Designing a minibinder against a YCII-related domain

The target is a YCII-related domain-containing protein from Actinomycetes.

Target sequence: MQYSLLLHAPEPGDADVSPEQMASFQTAFDLYAKSLESAGVLVAVDILQPSSASTTVTLRDGNPRVQDGPFAASREQLAGSFVVDVPDLDAAIAWAEKNPGAQYGVIEIRPSAIVYRGGEWITTR

Starting binder: GKSREERERDVAFRLIEVRAAVATAITALDVLKAATDERTARNALRLIKEAFDVLDDIIGEYEDDPDHERFLRAADVVMQDPEMRAALRAYDR

Here is the predicted structure of the unmutated complex.
């Protein structure tokens, strides 16, 4: 079964993160991604730029709106996603506990309802 | 120099890195134990070594610094694990 591990985290100001702290952060997530791959459960990893780089788009009654910034102003923002294929929720929880982001943010575990792959929609049960 | 608060943040980020390396090494060891093909086993061994190198670098950097006592304790447990050390020695051969 496929699960998304969605990392939500506070976004520190640029002055709050040194190059050394950033390198430690990158090393931790690199090792985590490699551990997912080594276990054969990695589907995808996507680590996002800060929410200040966001653009939102809506189309309401034929009226498009394109706006800079995230959907909602919040202290915690989506920082990345780790998509895994594991047997059950207990396995997904175990991986979420090992995610470095669990120590300073929140890992939201969401099972996939349906996946588009190779031109087809596939139910992941 | 760095303020006390900056050093405390540095330690916190290093703890995140140490925890990731420990978790990775344990995961890779489990993969190695279950491996049925040479490529999977080789990749697991390589990952164990990579995790060990991360821990070794951190330990060396902070070994005599009392602010990093927690890093030394956590890393020492992993580096003294007989199964982990045996896996790393097998990889190097």
């Amino acid at each position: 079964m496929q699960y998304s591990l969605l990392l939500h985290a506070p976004e520190p100001g640029d002055a709050d993160v040194s190059p050394e702290q950033m390198a430690s952060f990158q090393t931790a997530f690199d090792l985590y991604a490699k551990s997912l791959e080594s276990a054969g459960v990695l589907v995808a990893v996507d680590i996002l730029q800060p929410s200040s780089a966001s653009t939102t788009v809506t189309l309401r009654d034929g009226n498009p709106r394109v706006q800079d910034g995230p959907f909602a102003a919040s202290r915690e923002q989506l920082a990345g996603s780790f998509v895994v294929d594991v047997p059950d929720l207990d396995a997904a929880i175990a991986w979420a506990e090992k995610n470095p982001g669990a120590q300073y943010g929140v890992i939201e575990i969401r099972p996939s309802a349906i996946v588009y792959r190779g031109g087809e929609w596939i139910t992941t049960r | 120099g760095k303020s006390r608060e900056e050093r405390e943040r540095d330690v916190a980020f290093r703890l995140i890195e140490v925890r990731a390396a420990v978790a990775t090494a344990i995961t890779a060891l489990d993969v190695l134990k279950a491996a049925t093909d040479e490529r999977t086993a080789r990749n697991a061994l390589r990952l164990i070594k990579e995790a060990f190198d991360v821990l070794d670098d951190i330990i060396g950097e902070y070994e005599d610094d009392p602010d990093h006592e927690r890093f030394l304790r956590a890393a020492d447990v992993v580096m003294q694990d007989p199964e982990m050390r045996a896996a790393l020695r097998a990889y190097d051969r």

Every structure and binding outcome here is a computed prediction, and none has been measured.

We begin with three binder mutations: tryptophan in place of Phe13, valine in place of Ala23, and alanine in place of Glu50. On the target, Phe13 rests against Gln21 and Phe25, Ala23 meets Lys98, and Glu50 touches Leu31 and forms a salt bridge with Lys34. This mutant is predicted to bind less avidly than the starting design. Tryptophan adds target Tyr104 and valine keeps Lys98, but alanine loses its hold, so the missing salt bridge may contribute.

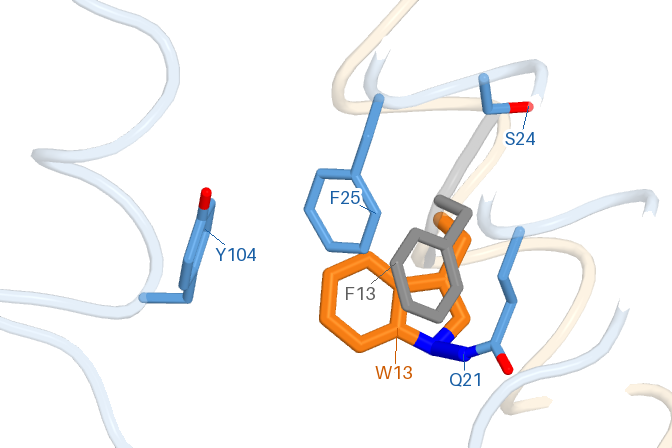
Tryptophan in place of Phe13 near target Gln21, Phe25 and Tyr104, with the old side chain gray, the new one orange and target residues blue. Only one of the repeated predictions is pictured each time, with dashes for its possible hydrogen bonds; the text follows the consensus of the predictions, so the two can differ.

The starting design is still the current lead, and we give it threonine in place of Ile16, serine in place of Arg19, and methionine in place of Leu47. Ile16 grazes the target around Pro100, Arg19 lies against Gln103, and Leu47, on the binder's second helix, covers Lys34 and Ser35. We expect this mutant to lose affinity. Threonine settles against Pro100, but serine hardly reaches Gln103 and methionine keeps only Lys34, suggesting thinner packing overall.

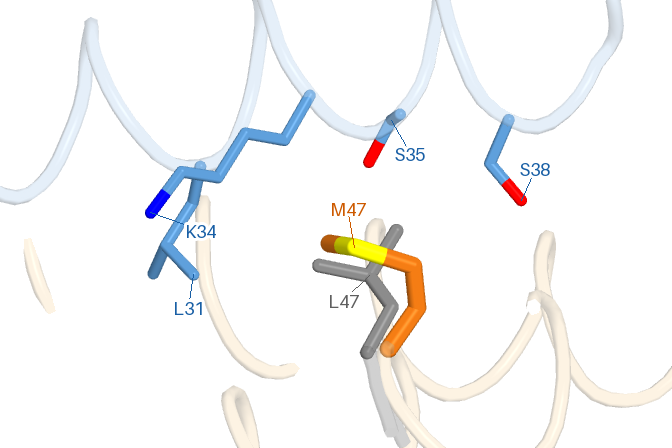
Methionine in place of Leu47, beside target Lys34 and Ser35.

Next come isoleucine in place of Ala23, asparagine in place of Thr27, and leucine in place of Val31, all on the binder's first helix. The old residues touch target Lys98, Ser35 and Trp95, and Ser38 and Ala39, respectively. The predicted binding verdict is unfavorable. Asparagine trades its partners for a hydrogen bond to Lys98, while the other two keep theirs. Binder Thr24 loses a hydrogen bond to the target backbone, perhaps because the added bulk unseats the helix.

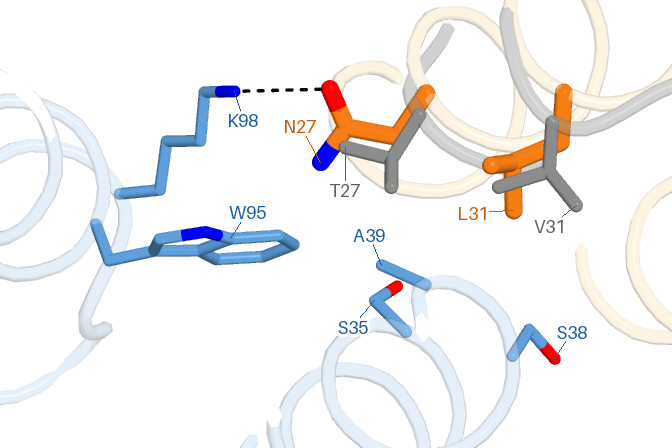
Asparagine in place of Thr27 and leucine in place of Val31, near target Ser35, Ser38, Trp95 and Lys98.

Now take isoleucine in place of Ala20, a binder residue that sits against target Ala28. What we see in the model is looser binding. Isoleucine reaches Leu31, Tyr32 and Pro100 as well, so more contact is not automatically better. This hydrophobic pocket may be slightly too small for it.

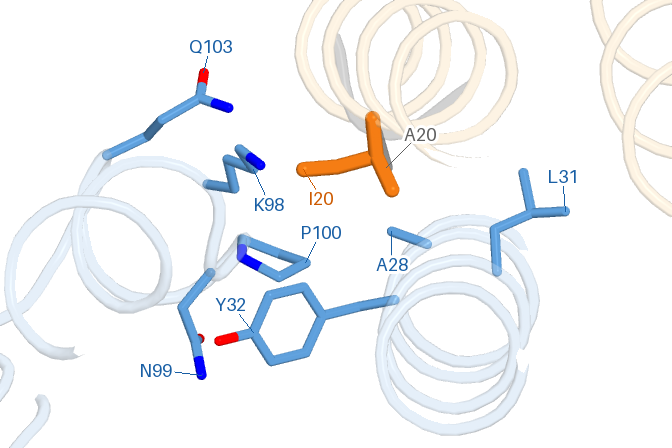
Isoleucine in place of Ala20, among target Ala28, Leu31, Tyr32 and Pro100.

Consider aspartate in place of Glu17, valine in place of Ala23, and arginine in place of Glu50. Glu17 hydrogen-bonds to target Ser24 and lies along target Thr27, while the other two meet Lys98 and Lys34. With these in place, the binder is predicted to fall far below the current lead. No reliable binding arrangement emerges, so we can only speculate that aspartate is too short or that arginine repels Lys34.

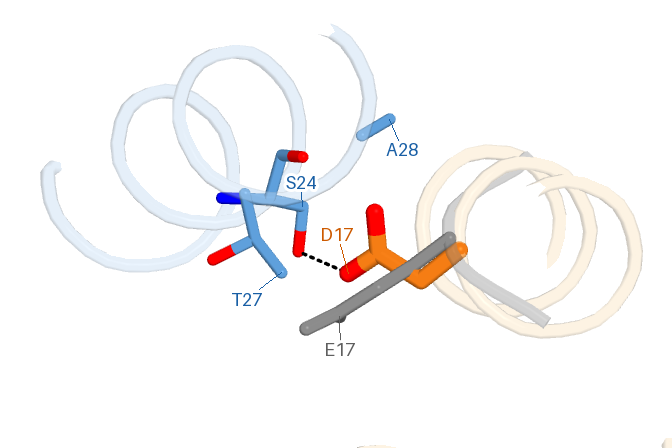
Aspartate in place of Glu17, with target Ser24, Thr27 and Ala28.

Here is serine in place of Glu50, on its own. The glutamate pairs with target Lys34 and touches Leu31, but also sits near the like-charged Asp30. The mutant is predicted to bind less avidly than the current lead. Serine makes no lasting contact, which suggests that glutamate's salt bridge and packing outweigh any repulsion.

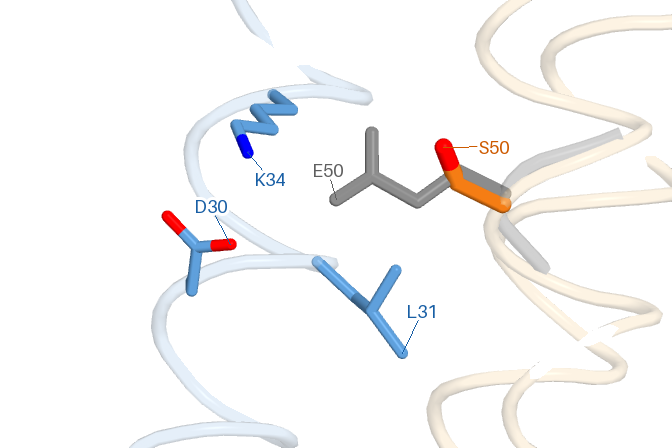
Serine in place of Glu50, with target Asp30, Leu31 and Lys34.

We move to glutamine in place of Glu6, glutamine in place of Glu17, and arginine in place of Glu50. Glu6 only brushes target Gln21, Glu17 bonds to Ser24, and Glu50 pairs with Lys34. This mutant is expected to lose affinity. Gln6 is out of contact, while Gln17 preserves the glutamate's contacts. Arginine bridges to target Asp30 but brings its positive charge close to Lys34, plausibly a poor exchange.

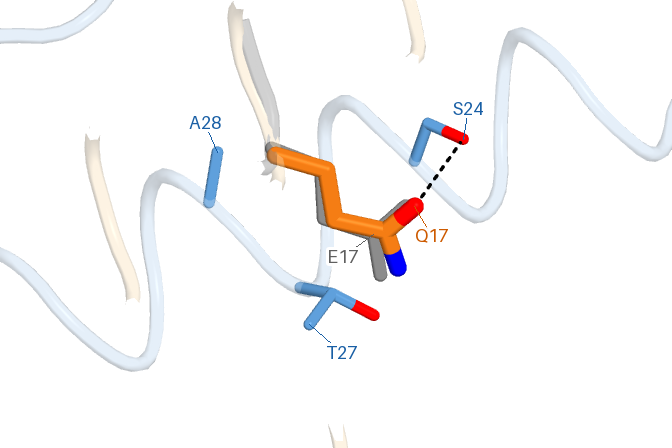
Glutamine in place of Glu17, with target Ser24, Thr27 and Ala28.

Now we try tyrosine in place of Asp10, aspartate in place of Glu17, and aspartate in place of Glu50. The originals make polar links to target Gln21, Ser24 and Lys34, respectively. The computed verdict is strongly unfavorable. The binder finds no convincing placement. Aspartate keeps glutamate's charge but shortens its reach, which may matter, although three links are altered at once.

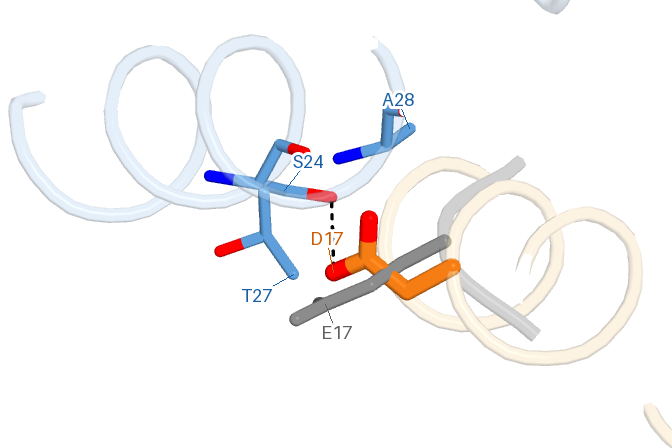
Aspartate in place of Glu17, near target Ser24 and Thr27.

Next we have asparagine in place of Ala23, alanine in place of Thr24, and glutamine in place of Arg93. Ala23 touches target Lys98, Thr24 touches Ser35 and Leu31 and hydrogen-bonds to the latter's backbone, and Arg93 has no stable partner. What we see in the model is tighter binding, and this mutant becomes the current lead. Asparagine keeps Lys98, alanine retains only its packing against Leu31, and glutamine stays free. The contacts do not explain the gain, though a smaller residue 24 might let the helix sit more comfortably.

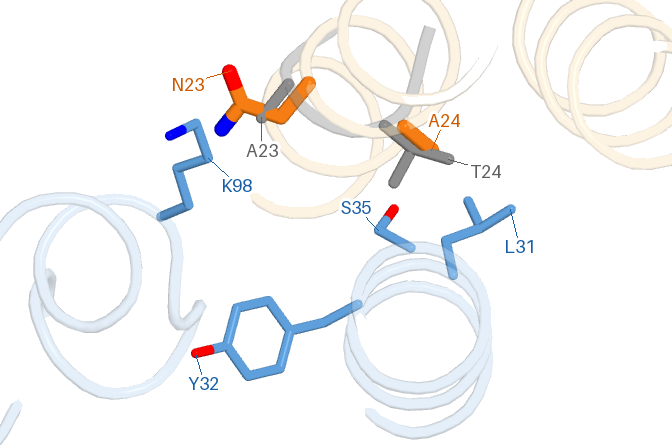
Alanine in place of Thr24 and asparagine in place of Ala23, near target Leu31, Ser35 and Lys98.

Into this design goes methionine in place of Ala20, which now touches target Ala28 and Leu31. The binder is predicted to underperform the current lead by a wide margin. It has no dependable docked position. As with isoleucine, the likely problem is too much side chain for the space.

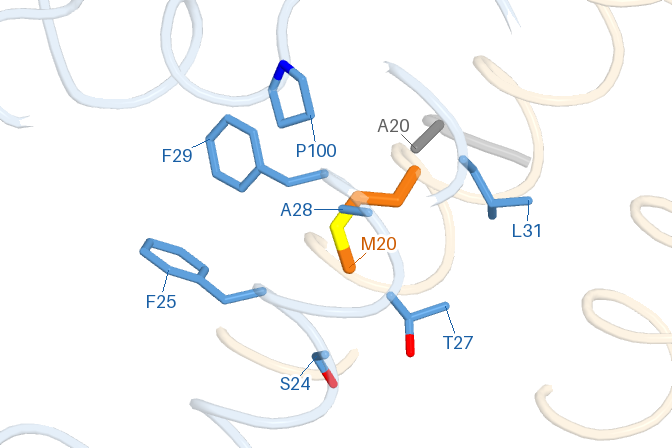
Methionine in place of Ala20, overlaid on the earlier complex near target Ala28, Leu31 and Pro100.

Then we try leucine in place of Met84, on the binder's fourth helix and without any regular target contact. This mutant is predicted to bind more avidly, and it takes over as the current lead. Leucine also stays off the target, while binder Ile16 gains target Gln103 and binder Thr27 loses Trp95. The effect is presumably indirect, perhaps through the binder's own packing.

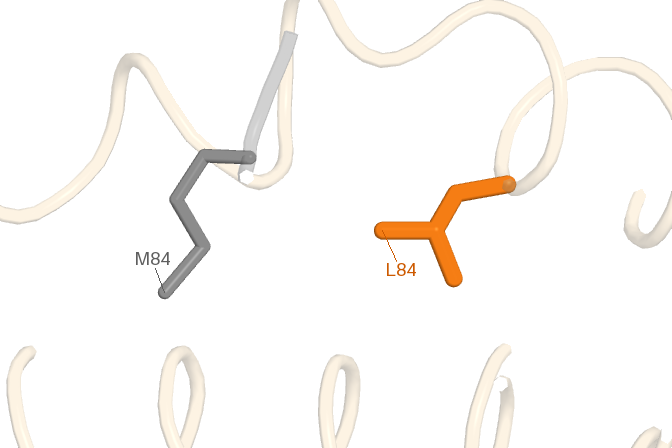
Leucine in place of Met84, with the old binder overlaid on the new complex and no target residue close enough to draw.

Now come lysine in place of Arg9, isoleucine in place of Phe13, and valine in place of Ala20. Arg9 skims target Asp16 and Gln21, Phe13 lies on Gln21 and Phe25, and Ala20 meets Ala28. We expect this mutant to gain affinity, so all three mutations join the current lead. Lysine settles against Gln21, isoleucine keeps both partners, and valine adds Tyr32 and Pro100. Valine may fill the pocket without crowding it as isoleucine and methionine seem to, but we cannot credit it alone.

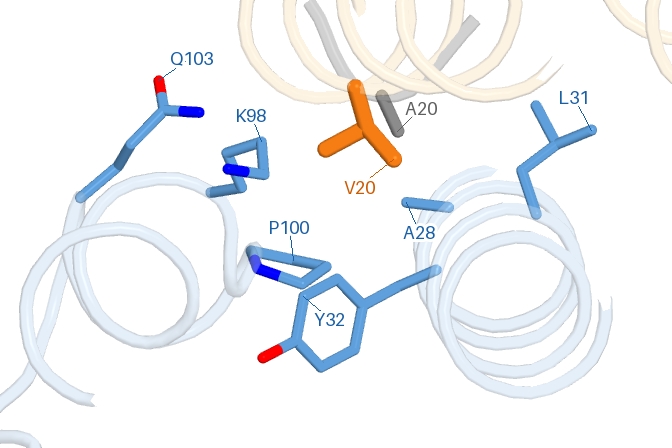
Valine in place of Ala20, among target Ala28, Tyr32 and Pro100.

Take tryptophan in place of Glu6, alanine in place of Asp10, and methionine in place of Ile13. All three old residues face target Gln21: Glu6 brushes it, Asp10 hydrogen-bonds to it, and Ile13 touches both it and Phe25. The predicted verdict is strongly unfavorable. Tryptophan finds target Ser18, alanine loses the hydrogen bond, and methionine lies on Ser24 and Phe25. Binder Lys9 also leaves Gln21, and binder Arg19 loses its bond to Gln103. Letting go of Gln21 is a plausible cause.

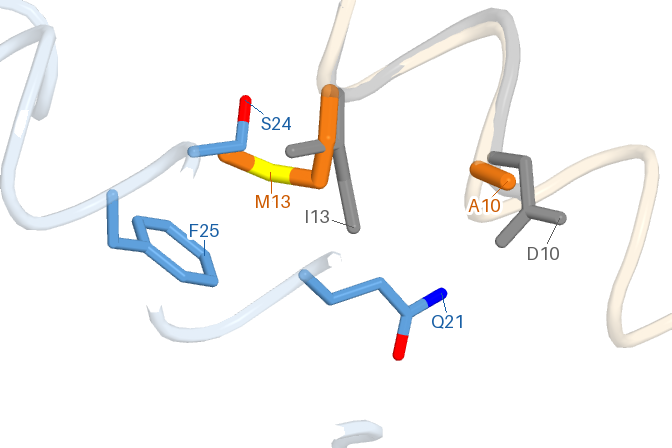
Methionine in place of Ile13 and alanine in place of Asp10, near target Gln21, Ser24 and Phe25.

Next is glutamine in place of Arg19, which in the current lead hydrogen-bonds to target Gln103. What we see in the model is steady binding, and we keep the arginine. Glutamine scarcely reaches Gln103, so that bond seems to contribute little.

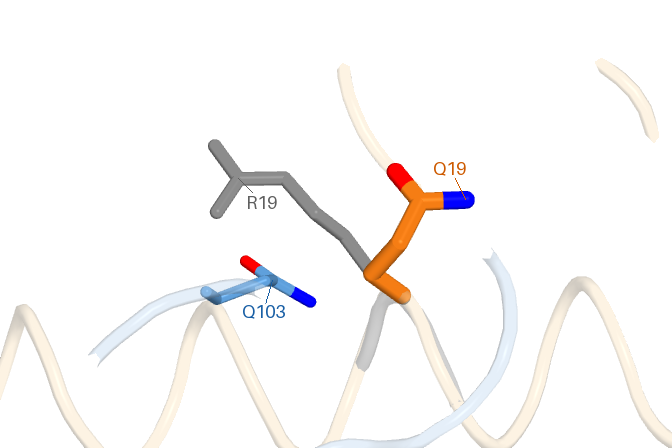
Glutamine in place of Arg19, beside target Gln103.

Consider asparagine in place of Asp10, glutamine in place of Arg14, and proline in place of Ala24. Asp10 and Arg14 hydrogen-bond to target Gln21 and Ser24, while Ala24 lightly touches Leu31 and Ser35. The binder is predicted to fall well short of the current lead. Both bonds disappear and the binder shifts, with proline against target Ala28 and Leu31, and binder Lys9 and Ile13 leaving Gln21 for Asp16. Proline may also distort the helix, since it cannot donate a backbone hydrogen bond.

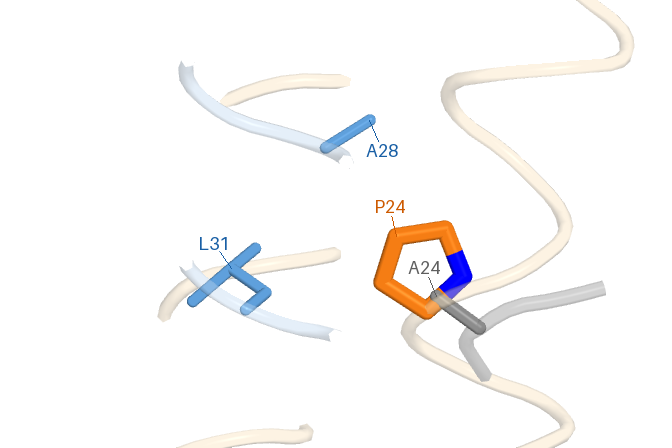
Proline in place of Ala24 near target Ala28 and Leu31, with the old binder overlaid on the new complex.

We turn to asparagine in place of Lys9, methionine in place of Glu17, and lysine in place of Ala24. Lys9 rests on target Gln21, Glu17 bonds to Ser24, and Ala24 lies just by Leu31 and Ser35. This mutant is predicted to bind far less avidly than the current lead. The model cannot place it with confidence. Methionine cannot reproduce glutamate's hydrogen bond, and lysine may be too large at position 24.

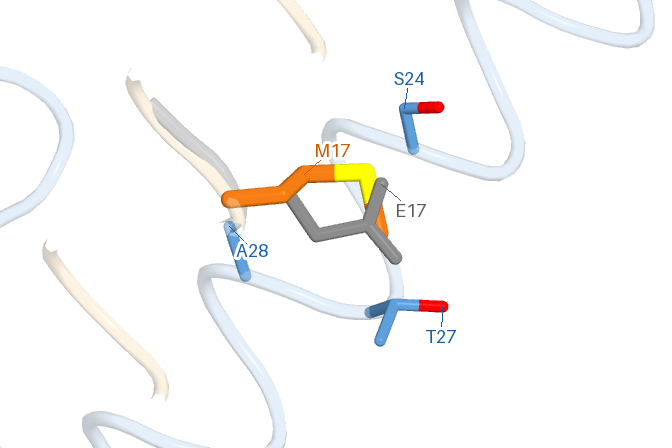
Methionine in place of Glu17, overlaid on the earlier complex near target Ser24 and Thr27.

Now take glycine in place of Arg14, lysine in place of Ala21, and leucine in place of Ala44. Arg14 bonds to target Ser24, and the alanines graze Leu31 and Ser38, respectively. We expect this mutant to lose a great deal of affinity. No trustworthy complex forms in the model. Glycine removes a bonding side chain and tends to weaken helices, while the larger residues may collide with the target.

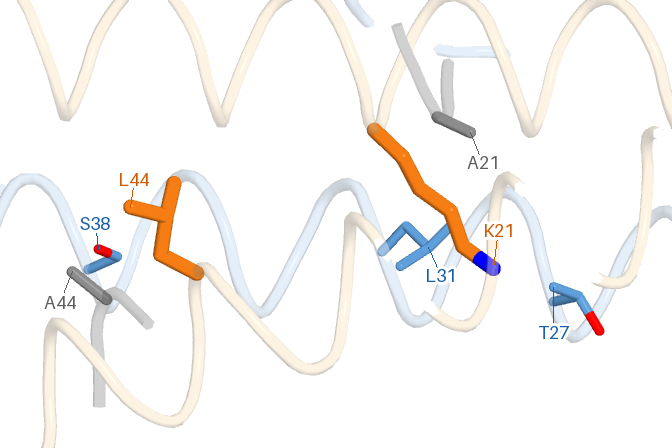
Lysine in place of Ala21 and leucine in place of Ala44, overlaid on the earlier complex near target Thr27, Leu31 and Ser38.

The best design overall therefore carries Lys9, Ile13, Val20, Asn23, Ala24, Leu84 and Gln93. Its interface is modelled with confidence, and it is predicted to bind far better than the starting binder.

Its sequence is: GKSREEREKDVAIRLIEVRVAVNAAITALDVLKAATDERTARNALRLIKEAFDVLDDIIGEYEDDPDHERFLRAADVVMQDPELRAALRAYDQ

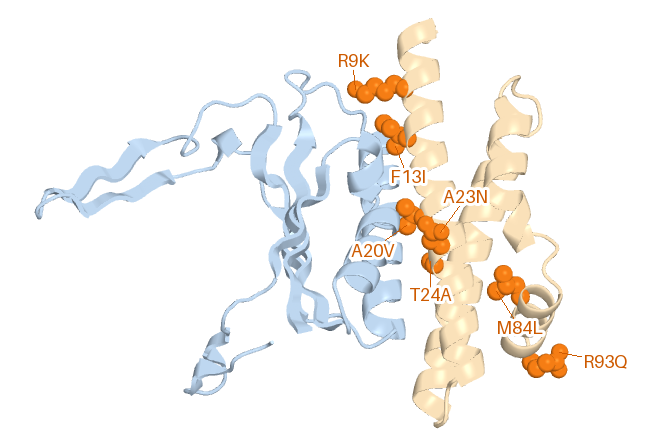
The whole final complex, with the target pale blue, the binder pale orange and side chains that differ from the start as orange spheres.

So what does this target want? The predictions favor a first helix held at one end by polar links: binder Asp10 to target Gln21, and binder Arg14 and Glu17 to target Ser24. Binder Lys9 and Ile13 pack around Gln21, with Ile13 also covering Phe25. These roles are inferred from mutants with several changes each.

In the middle, the predictions favor a compact hydrophobic residue at binder position 20, with valine fitting against target Ala28, Tyr32 and Pro100, and a small one at position 24. Binder Ile16 meets target Pro100 and Gln103, while position 19 tolerates glutamine. Further along, binder Asn23, Thr27 and Val31 cover target Lys98, Trp95, Ser35, Ser38 and Ala39. On the second helix, Leu47 and Val54 supply hydrophobic packing, and position 50 prefers glutamate for its salt bridge to target Lys34. Away from the interface, leucine is favored over methionine at position 84.

The predictions argue against going larger than valine at position 20 or giving up Glu50. More tentatively, they warn against shortening Glu17, dropping the hydrogen bonds to target Gln21 and Ser24, and putting proline or bulky residues where the binder's alanines lie close to the target.